Side-chain swaps in a minibinder against a putative sensory box protein

The starting design was a helical minibinder of 92 residues, modelled against a putative sensory box protein from Dehalococcoides mccartyi. Its second helix made most of the contacts, running from the target's C-terminal helical region across a hydrophobic patch of strands, while its first and third helices met a helix near the target's N-terminus. Structures and effects on binding were all predicted by computer, and none was measured.

Target sequence: MQEEQSHINTDKSANPPVLNDWATTLLDAAPIAFYLLDKDLRVIEANAKGIEFLGKKSRSEVINRNIMDVAPGIPPIHIHSYKQILKTGIPKICPSIKAWPTVGENRYINSIRFPVRDGLGIIVTDITDQYKLERELKKIKPSLKSWLQPM

Starting design: DTVDKFANLFKGMAKLLEEAENTGNKEIALLAEIAMTKMMMKVAIQIIKALISGEGEDDEDIEKKLEKIMEESKKKMEKLLKAAEKKEKKNQ

Predicted starting complex, target first:
Amino acid sequence: MQEEQSHINTDKSANPPVLNDWATTLLDAAPIAFYLLDKDLRVIEANAKGIEFLGKKSRSEVINRNIMDVAPGIPPIHIHSYKQILKTGIPKICPSIKAWPTVGENRYINSIRFPVRDGLGIIVTDITDQYKLERELKKIKPSLKSWLQPM
Amino acid sequence: DTVDKFANLFKGMAKLLEEAENTGNKEIALLAEIAMTKMMMKVAIQIIKALISGEGEDDEDIEKKLEKIMEESKKKMEKLLKAAEKKEKKNQ
């Protein structure tokens, strides 16, 4: 249950956070993109890295917009995955997927997708350098493959 | 402060990753980047669980899990760097 907040600068307070506030601060400090979507795939929350990853400059370009509008060209397979999780409630980890051009050419990401109440949480990490180096080394040392499996 | 504590742990991990990349050994650098990526995914999962309050665990348990994840990843990177050092001494 979310408490209704007064917006008289409580978000700017230096007060020690409740765990959720503390967790939110840590999430913004980490190089991880995070999105919270509602059941209609509208973005209701995104951290600074998430806005950056979409190539946007501010929250107003992302919040309350459909994910397909802020990430044009997103492959339908990912949209179907989001809808499937919303229907089934079963989380999905999608390692080493190729990102589409609007977020950068030849980029690779891990995508963790999970239900959050009646919405969808998404965590994205850019693993492009790791992916390219892994492929280079697999050509030389095939036995390294078992060590490089994603989590 | 808990935030400062974890920021310092993260800086320590970033320094170890830089040291691994500076060995010139691409295999060690790759393993260090994988360890860093795995740590970040585990941390993110625990932070998201704490944010939504959906797991029923208290705040102390989540903080403890984060510390364990980061310390285990730090130890793994330190082992990688020691292995790289020993290999270079053998090649002398």

Each variant was built on the best design so far, called the baseline, and compared with it. Swapped residues always belong to the binder.

The first variant changed Phe6 to Ala, Ile52 to Ser and Ser53 to Lys. Phe6 had rested on target Leu26 and Ile52 on target Val116, while Ser53 had no regular partner. The combination was predicted to be damaging, and the variant could not be placed reliably. Shrinking two hydrophobic side chains may have cost buried surface, although no swap was isolated.

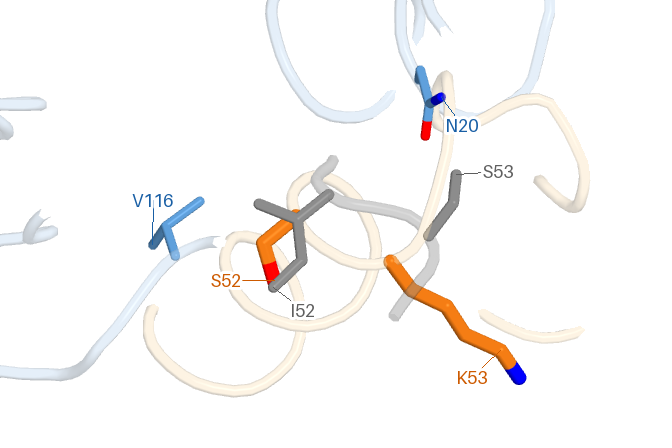
Ile52 to Ser and Ser53 to Lys near target Asn20 and Val116, with the variant laid onto the earlier pose, old side chains gray, new ones orange and target residues blue. In every panel, a dashed line is a polar contact in that particular model; the discussion ignores those that don't recur across predictions.

Next came Val3 to Phe, Lys38 to Val and Ala44 to Tyr. On the target, Val3 had touched Trp22 and Thr25, Lys38 had reached Met151, and Ala44 had faced Ile32 and Ile123. These swaps were expected to hurt binding, and no dependable pose emerged. A tyrosine ring may have been too large for the space a methyl group had occupied, but the other swaps could also have contributed.

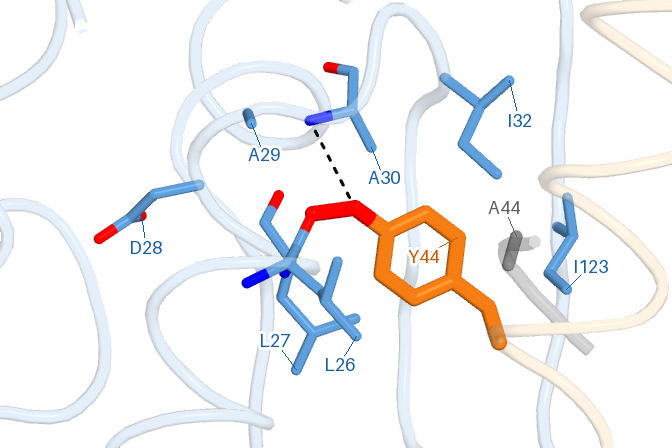
Ala44 to Tyr, with target Leu26, Leu27, Ile32 and Ile123 among the residues drawn.

Lys26 to Glu, Leu30 to Phe and Lys38 to Arg were made together. Lys26 had lain against target Leu133 and Lys38 against target Met151, and Leu30 had nestled among target Gln130, Leu133, Glu134, Leu137 and Leu148. The predicted effect was damaging, with the binder's position left uncertain. Glutamate near the acidic target Glu136 and a rigid ring in the leucine's place were both plausible causes.

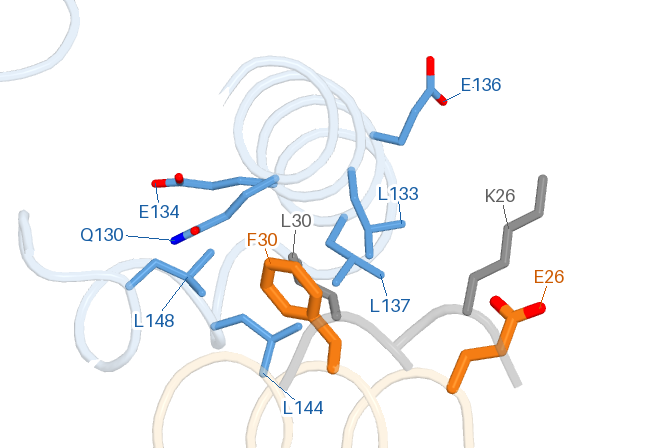
Leu30 to Phe and Lys26 to Glu beside target Leu133, Glu134, Glu136 and Leu137.

Leu30 to Gly, made alone, removed the side chain from that same cluster. It was expected to hurt and gave no trustworthy complex. Glycine offers nothing to bury against the target's leucines and also loosens a helix, so either loss could explain the result.

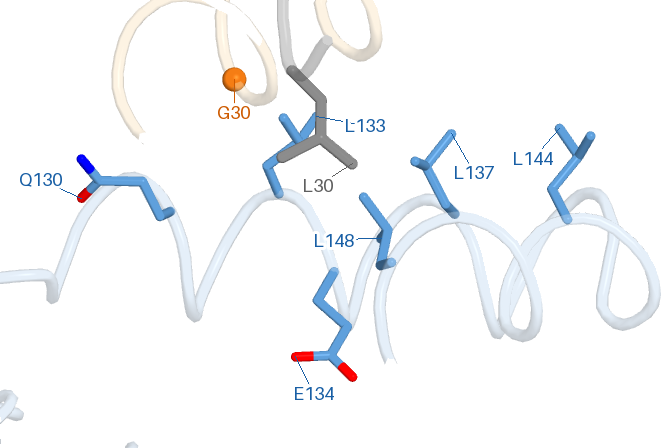
Leu30 to Gly opposite target Gln130, Leu133, Glu134 and Leu137.

Leu30 to Pro put a small ring at this contact with the target helix. The swap was predicted to be damaging, and the docking was again unresolved. Proline lacks both leucine's reach and the backbone amide hydrogen that a helix needs, which probably disturbed packing and helix together.

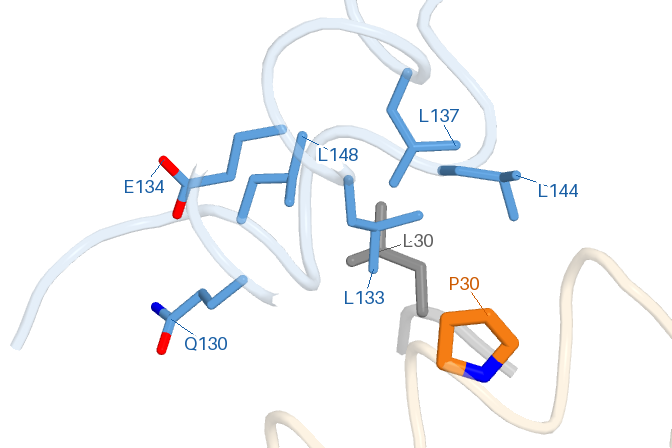
Leu30 to Pro facing target Leu133, Leu137 and Leu148.

One turn along the helix, Ile34, which had touched target Gln130, was changed to Leu. This was expected to hurt binding, and no reliable pose was found. The two residues are isomers, so the position of the branch may have mattered, but the contacts offered no clear explanation.

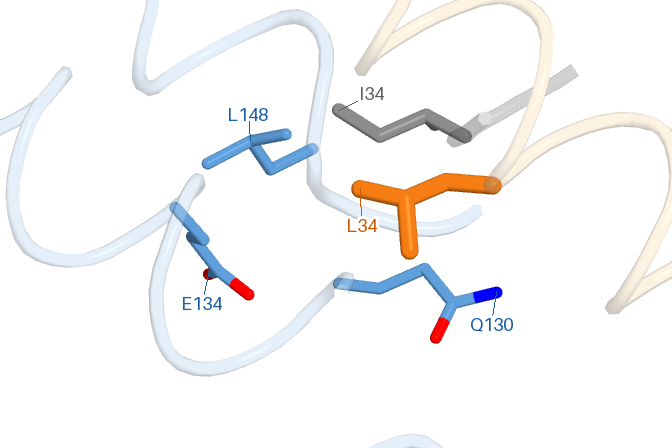
Ile34 to Leu near target Gln130, Glu134 and Leu148.

Asp1 to Ser altered the binder's N-terminal residue, which had no lasting contact with the target. The swap was predicted to be highly advantageous, and the variant became the baseline. Ser1 made no steady contact either, but the binder shifted. Phe10 gained contact with target Ala30, Glu33 with target Asp129 and Ala50 with target Trp22, while Ala44 left target Ile32, Ile45 left target Ile112 and Ile47 left target Ala23. Any benefit was apparently indirect, and the contacts did not reveal why so remote a swap moved the pose.

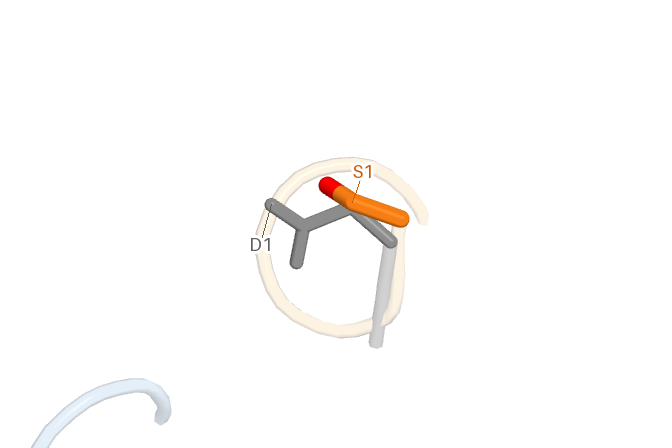
Asp1 to Ser, with the earlier binder laid onto the variant's pose and no target residue near enough to draw.

On this baseline, Ala44, which sat against target Ile123, was changed to Gly. The swap was expected to hurt considerably. Gly44 only grazed target Ile32 and Ile123, and the pose moved. Val3 met target Trp22 and Lys38 met target Met151, but the recently gained contacts of Glu33 and Ala50 disappeared. Alanine's methyl group probably served both to fill a small space and to keep the helix firm.

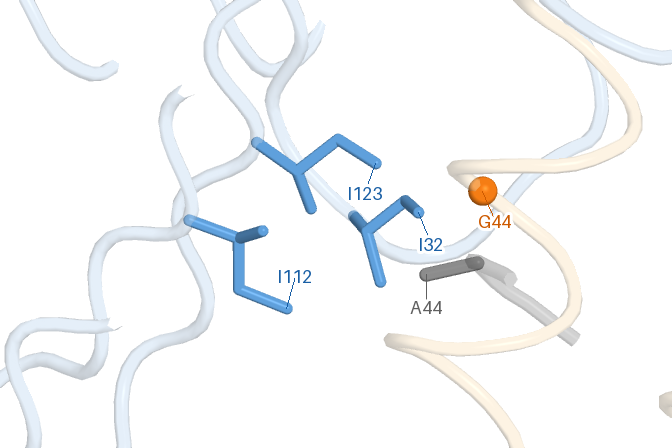
Ala44 to Gly near target Ile32, Ile112 and Ile123.

Another variant combined Ile48 to Ala, Ile52 to Ser and Gly56 to Lys. Ile48 had covered target Ile112, Phe114 and Ile123, Ile52 had touched target Phe114, and Gly56 lay in a loop without a steady partner. The set was predicted to be severely damaging and yielded no convincing pose. Removing both isoleucines likely left the hydrophobic face of the target's strands poorly covered.

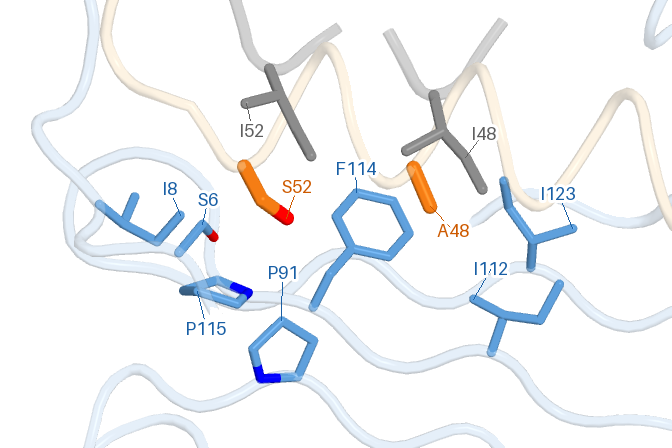
Ile48 to Ala and Ile52 to Ser, with target Ile112, Phe114 and Ile123 among the residues drawn.

Ile48 to Ala was then paired with Val3 to Ile and Glu55 to Leu. Ile48 again started from the strand patch, Val3 had touched target Thr25, and Glu55 had no regular contact. Together they were expected to hurt binding greatly. In a shifted pose, Ala48 touched target Phe34 and Ile123, Ile3 met target Trp22, and Leu55 stayed free. Met41, Ala44 and Ile45 gained contacts, but Phe10 left target Ala30 and Pro31, and Lys26 lost its salt bridge to target Glu136. The binder may have tilted toward the space Ile48 vacated. Both variants with Ala48 fared poorly, though neither isolated it.

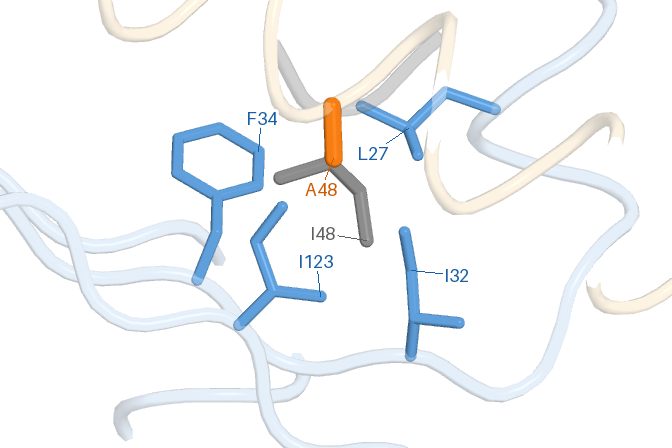
Ile48 to Ala near target Leu27, Ile32, Phe34 and Ile123, with the earlier binder laid onto the variant's pose.

Ala7 to Lys and Ala29 to Ser were tried along with Ala44 to Gly. Binder Ala7 had only brushed target Ala29, binder Ala29 had skimmed target Leu133, and Ala44 had rested on target Ile123. The prediction was again strongly damaging. Lys7 lay against target Ala29, while Ser29 and Gly44 made only marginal contact. Phe10 lost target Ala29 and Glu33 lost target Asp129. Since Gly44 alone had carried a large predicted penalty, it could have accounted for this one.

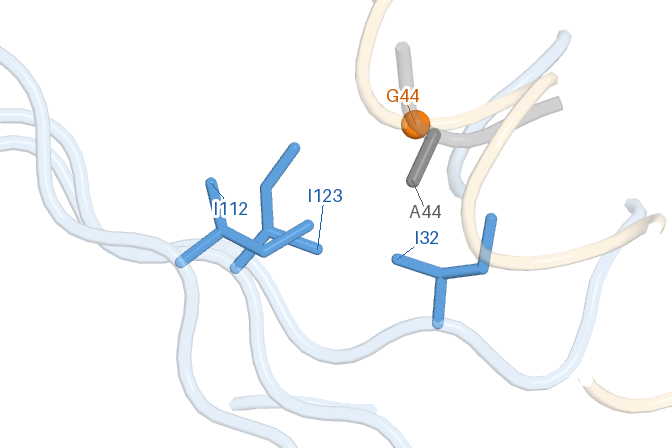
Ala44 to Gly in the combined variant, with target Ile32, Ile112 and Ile123.

The next swaps were binder Ala29 to Arg, Met40 to Leu and Glu57 to Phe. The alanine had been at the edge of target Leu133, Met40 had lain on target Pro31 and Ile32, and Glu57 had no steady partner. This variant was expected to hurt. Arg29 reached target Leu133, Leu40 kept the methionine's partners and Phe57 met target Trp22. However, the pose shifted, parting Ile62 from target Trp22 and Glu33 from target Asp129. The added contacts may have come at the expense of the overall fit.

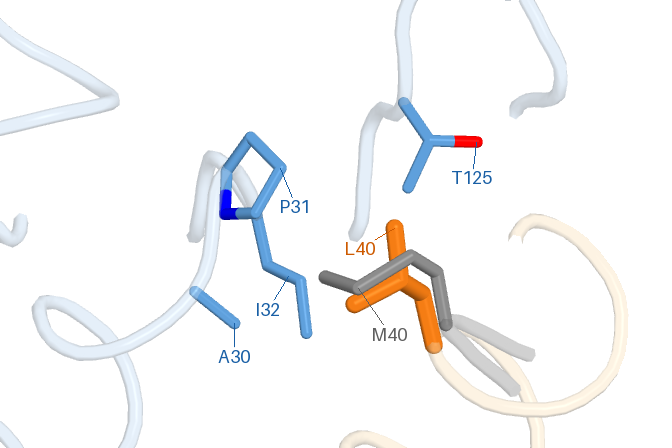
Met40 to Leu beside target Ala30, Pro31, Ile32 and Thr125.

Thr37 to Asn, Gly54 to Asp and Ile62 to Asp followed. Thr37 had hydrogen-bonded to target Gln130, Gly54 had no lasting contact, and Ile62 had leaned on target Trp22. The combination was predicted to be advantageous, and all three swaps joined Ser1 in the baseline. Asn37 kept the hydrogen bond and added contact with target Ile127, Asp54 remained free, and Asp62 still touched target Trp22. Thr2 gained target Thr25, Val3 gained target Asp28, and Phe6 moved from target Leu26 to Trp22, while Ala44 lost target Ile123 and Ala50 lost target Trp22. Asparagine's longer polar reach was a plausible source of the gain, but it was not tested alone.

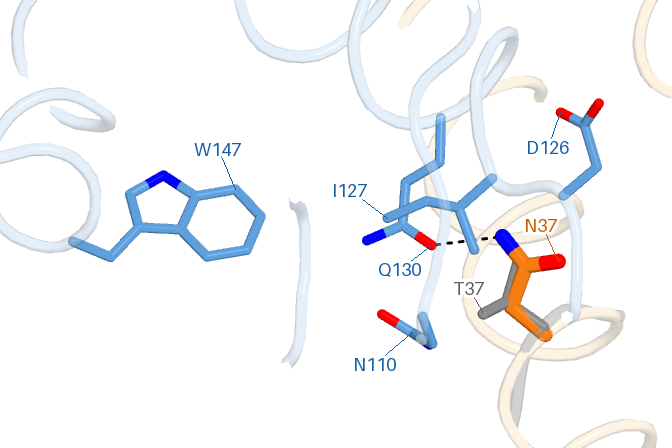
Thr37 to Asn among target Asn110, Asp126, Ile127, Gln130 and Trp147.

Glu33 to His replaced a side chain that touched target Asp129 and Gln130, with its negative charge close to that of the aspartate. The swap was predicted to be tolerated, with essentially no change, and was not kept. His33 retained both partners and added target Leu133, while Val3 lost target Asp28. Either the like-charge pairing cost little or its relief was offset elsewhere.

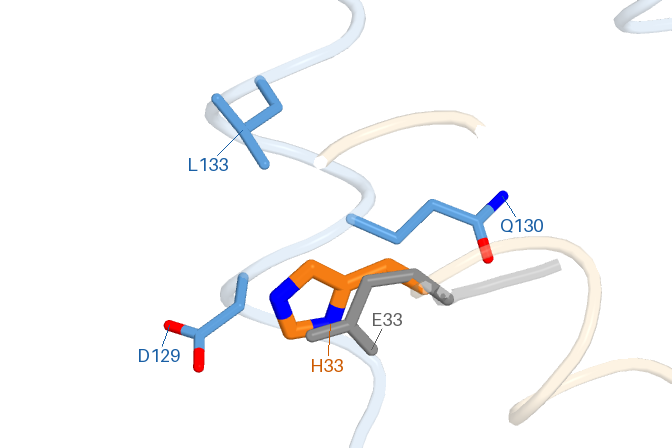
Glu33 to His next to target Asp129, Gln130 and Leu133.

Phe6 to His, Phe10 to Leu and Lys26 to Tyr were made as a set. Phe6 had touched target Trp22, and Phe10 had covered target Ala29, Ala30 and Pro31. Lys26 had lain along target Leu133 and Leu137, forming a salt bridge with target Glu136. These swaps were expected to hurt badly, and the binder had no well-defined placement. Losing the salt bridge and both phenyl rings may have weakened two separate regions at once.

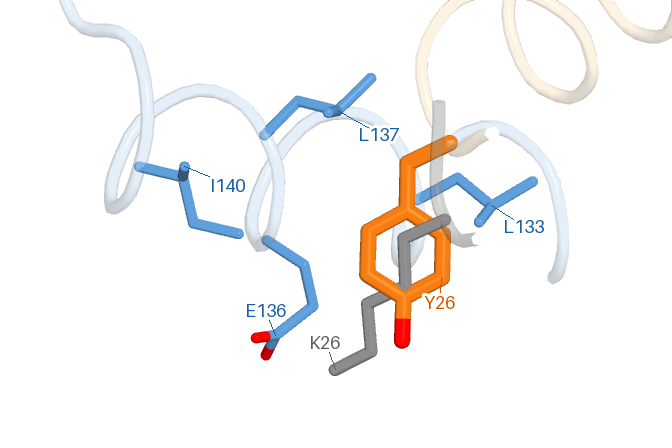
Lys26 to Tyr near target Leu133, Glu136, Leu137 and Ile140.

A further variant carried Glu33 to Arg, Leu51 to Met and Asp62 to Glu. Glu33 had been beside target Asp129 and Gln130, Leu51 among target Leu19, Ala23, Phe34 and Phe114, and Asp62 against target Trp22. It was predicted to be highly damaging. Yet all three positions kept their partners, Arg33 formed a salt bridge with target Asp129, and Met51 added target Leu27. Ala44 and Ala50 regained contacts, Phe6 returned from target Trp22 to Leu26, and Thr2 and Val3 lost target Thr25 and Asp28, respectively. The first helix may have been seated less well, but the contacts did not account for so large a penalty.

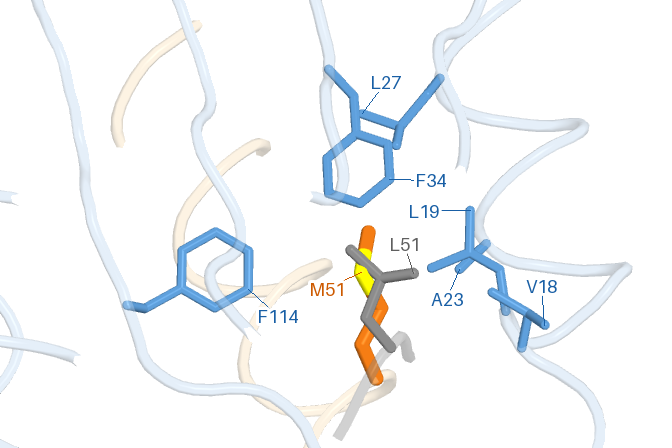
Leu51 to Met among target Leu19, Ala23, Leu27, Phe34 and Phe114.

Glu27 to Lys, Leu30 to Phe and Ala50 to Ser were also combined. Glu27 had touched target Leu137 and formed a salt bridge with target Lys141, and Leu30 had sat among target Gln130, Leu133, Glu134, Leu137 and Trp147. Ala50 had touched target Ala23 and made a backbone hydrogen bond to target Asn20. A strongly damaging effect was predicted, with no credible pose. The charge reversal would have set lysine against lysine, and phenylalanine may again have fitted poorly at position 30.

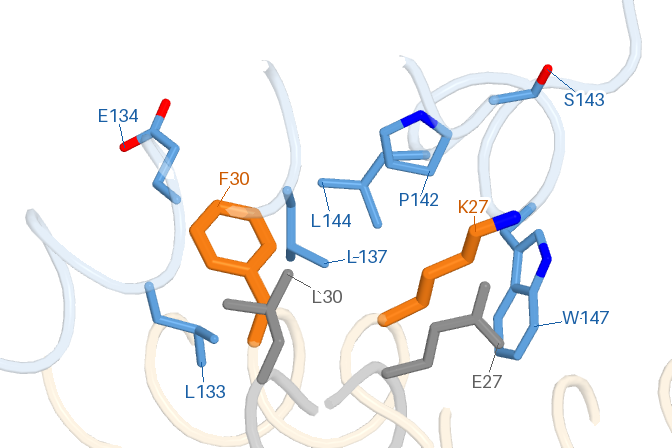
Leu30 to Phe and Glu27 to Lys near target Leu133, Glu134, Leu137 and Trp147.

The best design overall carried Asp1 to Ser, Thr37 to Asn, Gly54 to Asp and Ile62 to Asp. It was predicted to bind far better than the starting design, and its interface was modelled with confidence.

Final design: STVDKFANLFKGMAKLLEEAENTGNKEIALLAEIAMNKMMMKVAIQIIKALISDEGEDDEDDEKKLEKIMEESKKKMEKLLKAAEKKEKKNQ

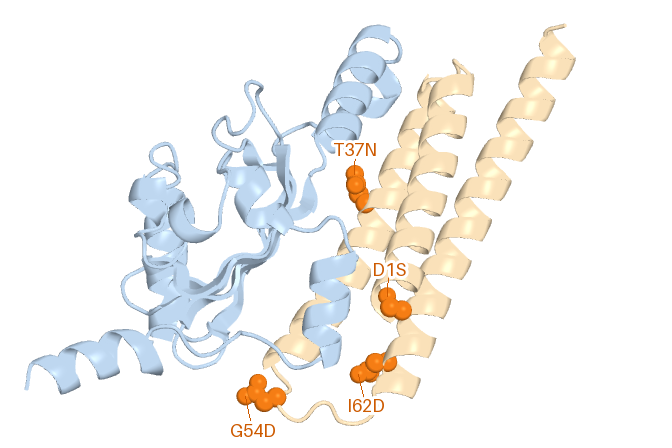
The final complex, with the target pale blue, the binder pale orange and side chains that differ from the start shown as orange spheres.

For this target, the predictions favored a continuous second helix with aliphatic side chains at both ends. At one end were Leu30, against target Leu133, Leu137 and Trp147, and the branched Ile34 beside it. At the other, Met40, Met41, Ile47, Ile48 and Leu51 covered the patch around target Ile32, Phe34, Ile112, Phe114 and Ile123, with a small alanine preferred at position 44. Between them, both threonine and asparagine at position 37 supplied a hydrogen bond to target Gln130. The favored design also kept a positive Lys26 facing target Glu136, a negative Glu27 facing target Lys141, and aromatic Phe6 and Phe10 against target Trp22 and Pro31, although these were tested only in combinations.

The predictions favored serine over aspartate at the N-terminus, for unclear reasons, and allowed glutamate or histidine at position 33. They disfavored glycine or proline at position 30, leucine at 34 and glycine at 44. Less certainly, they argued against aromatic rings at 30 or 44, a shortened side chain at 48 and reversed charges at 26 or 27.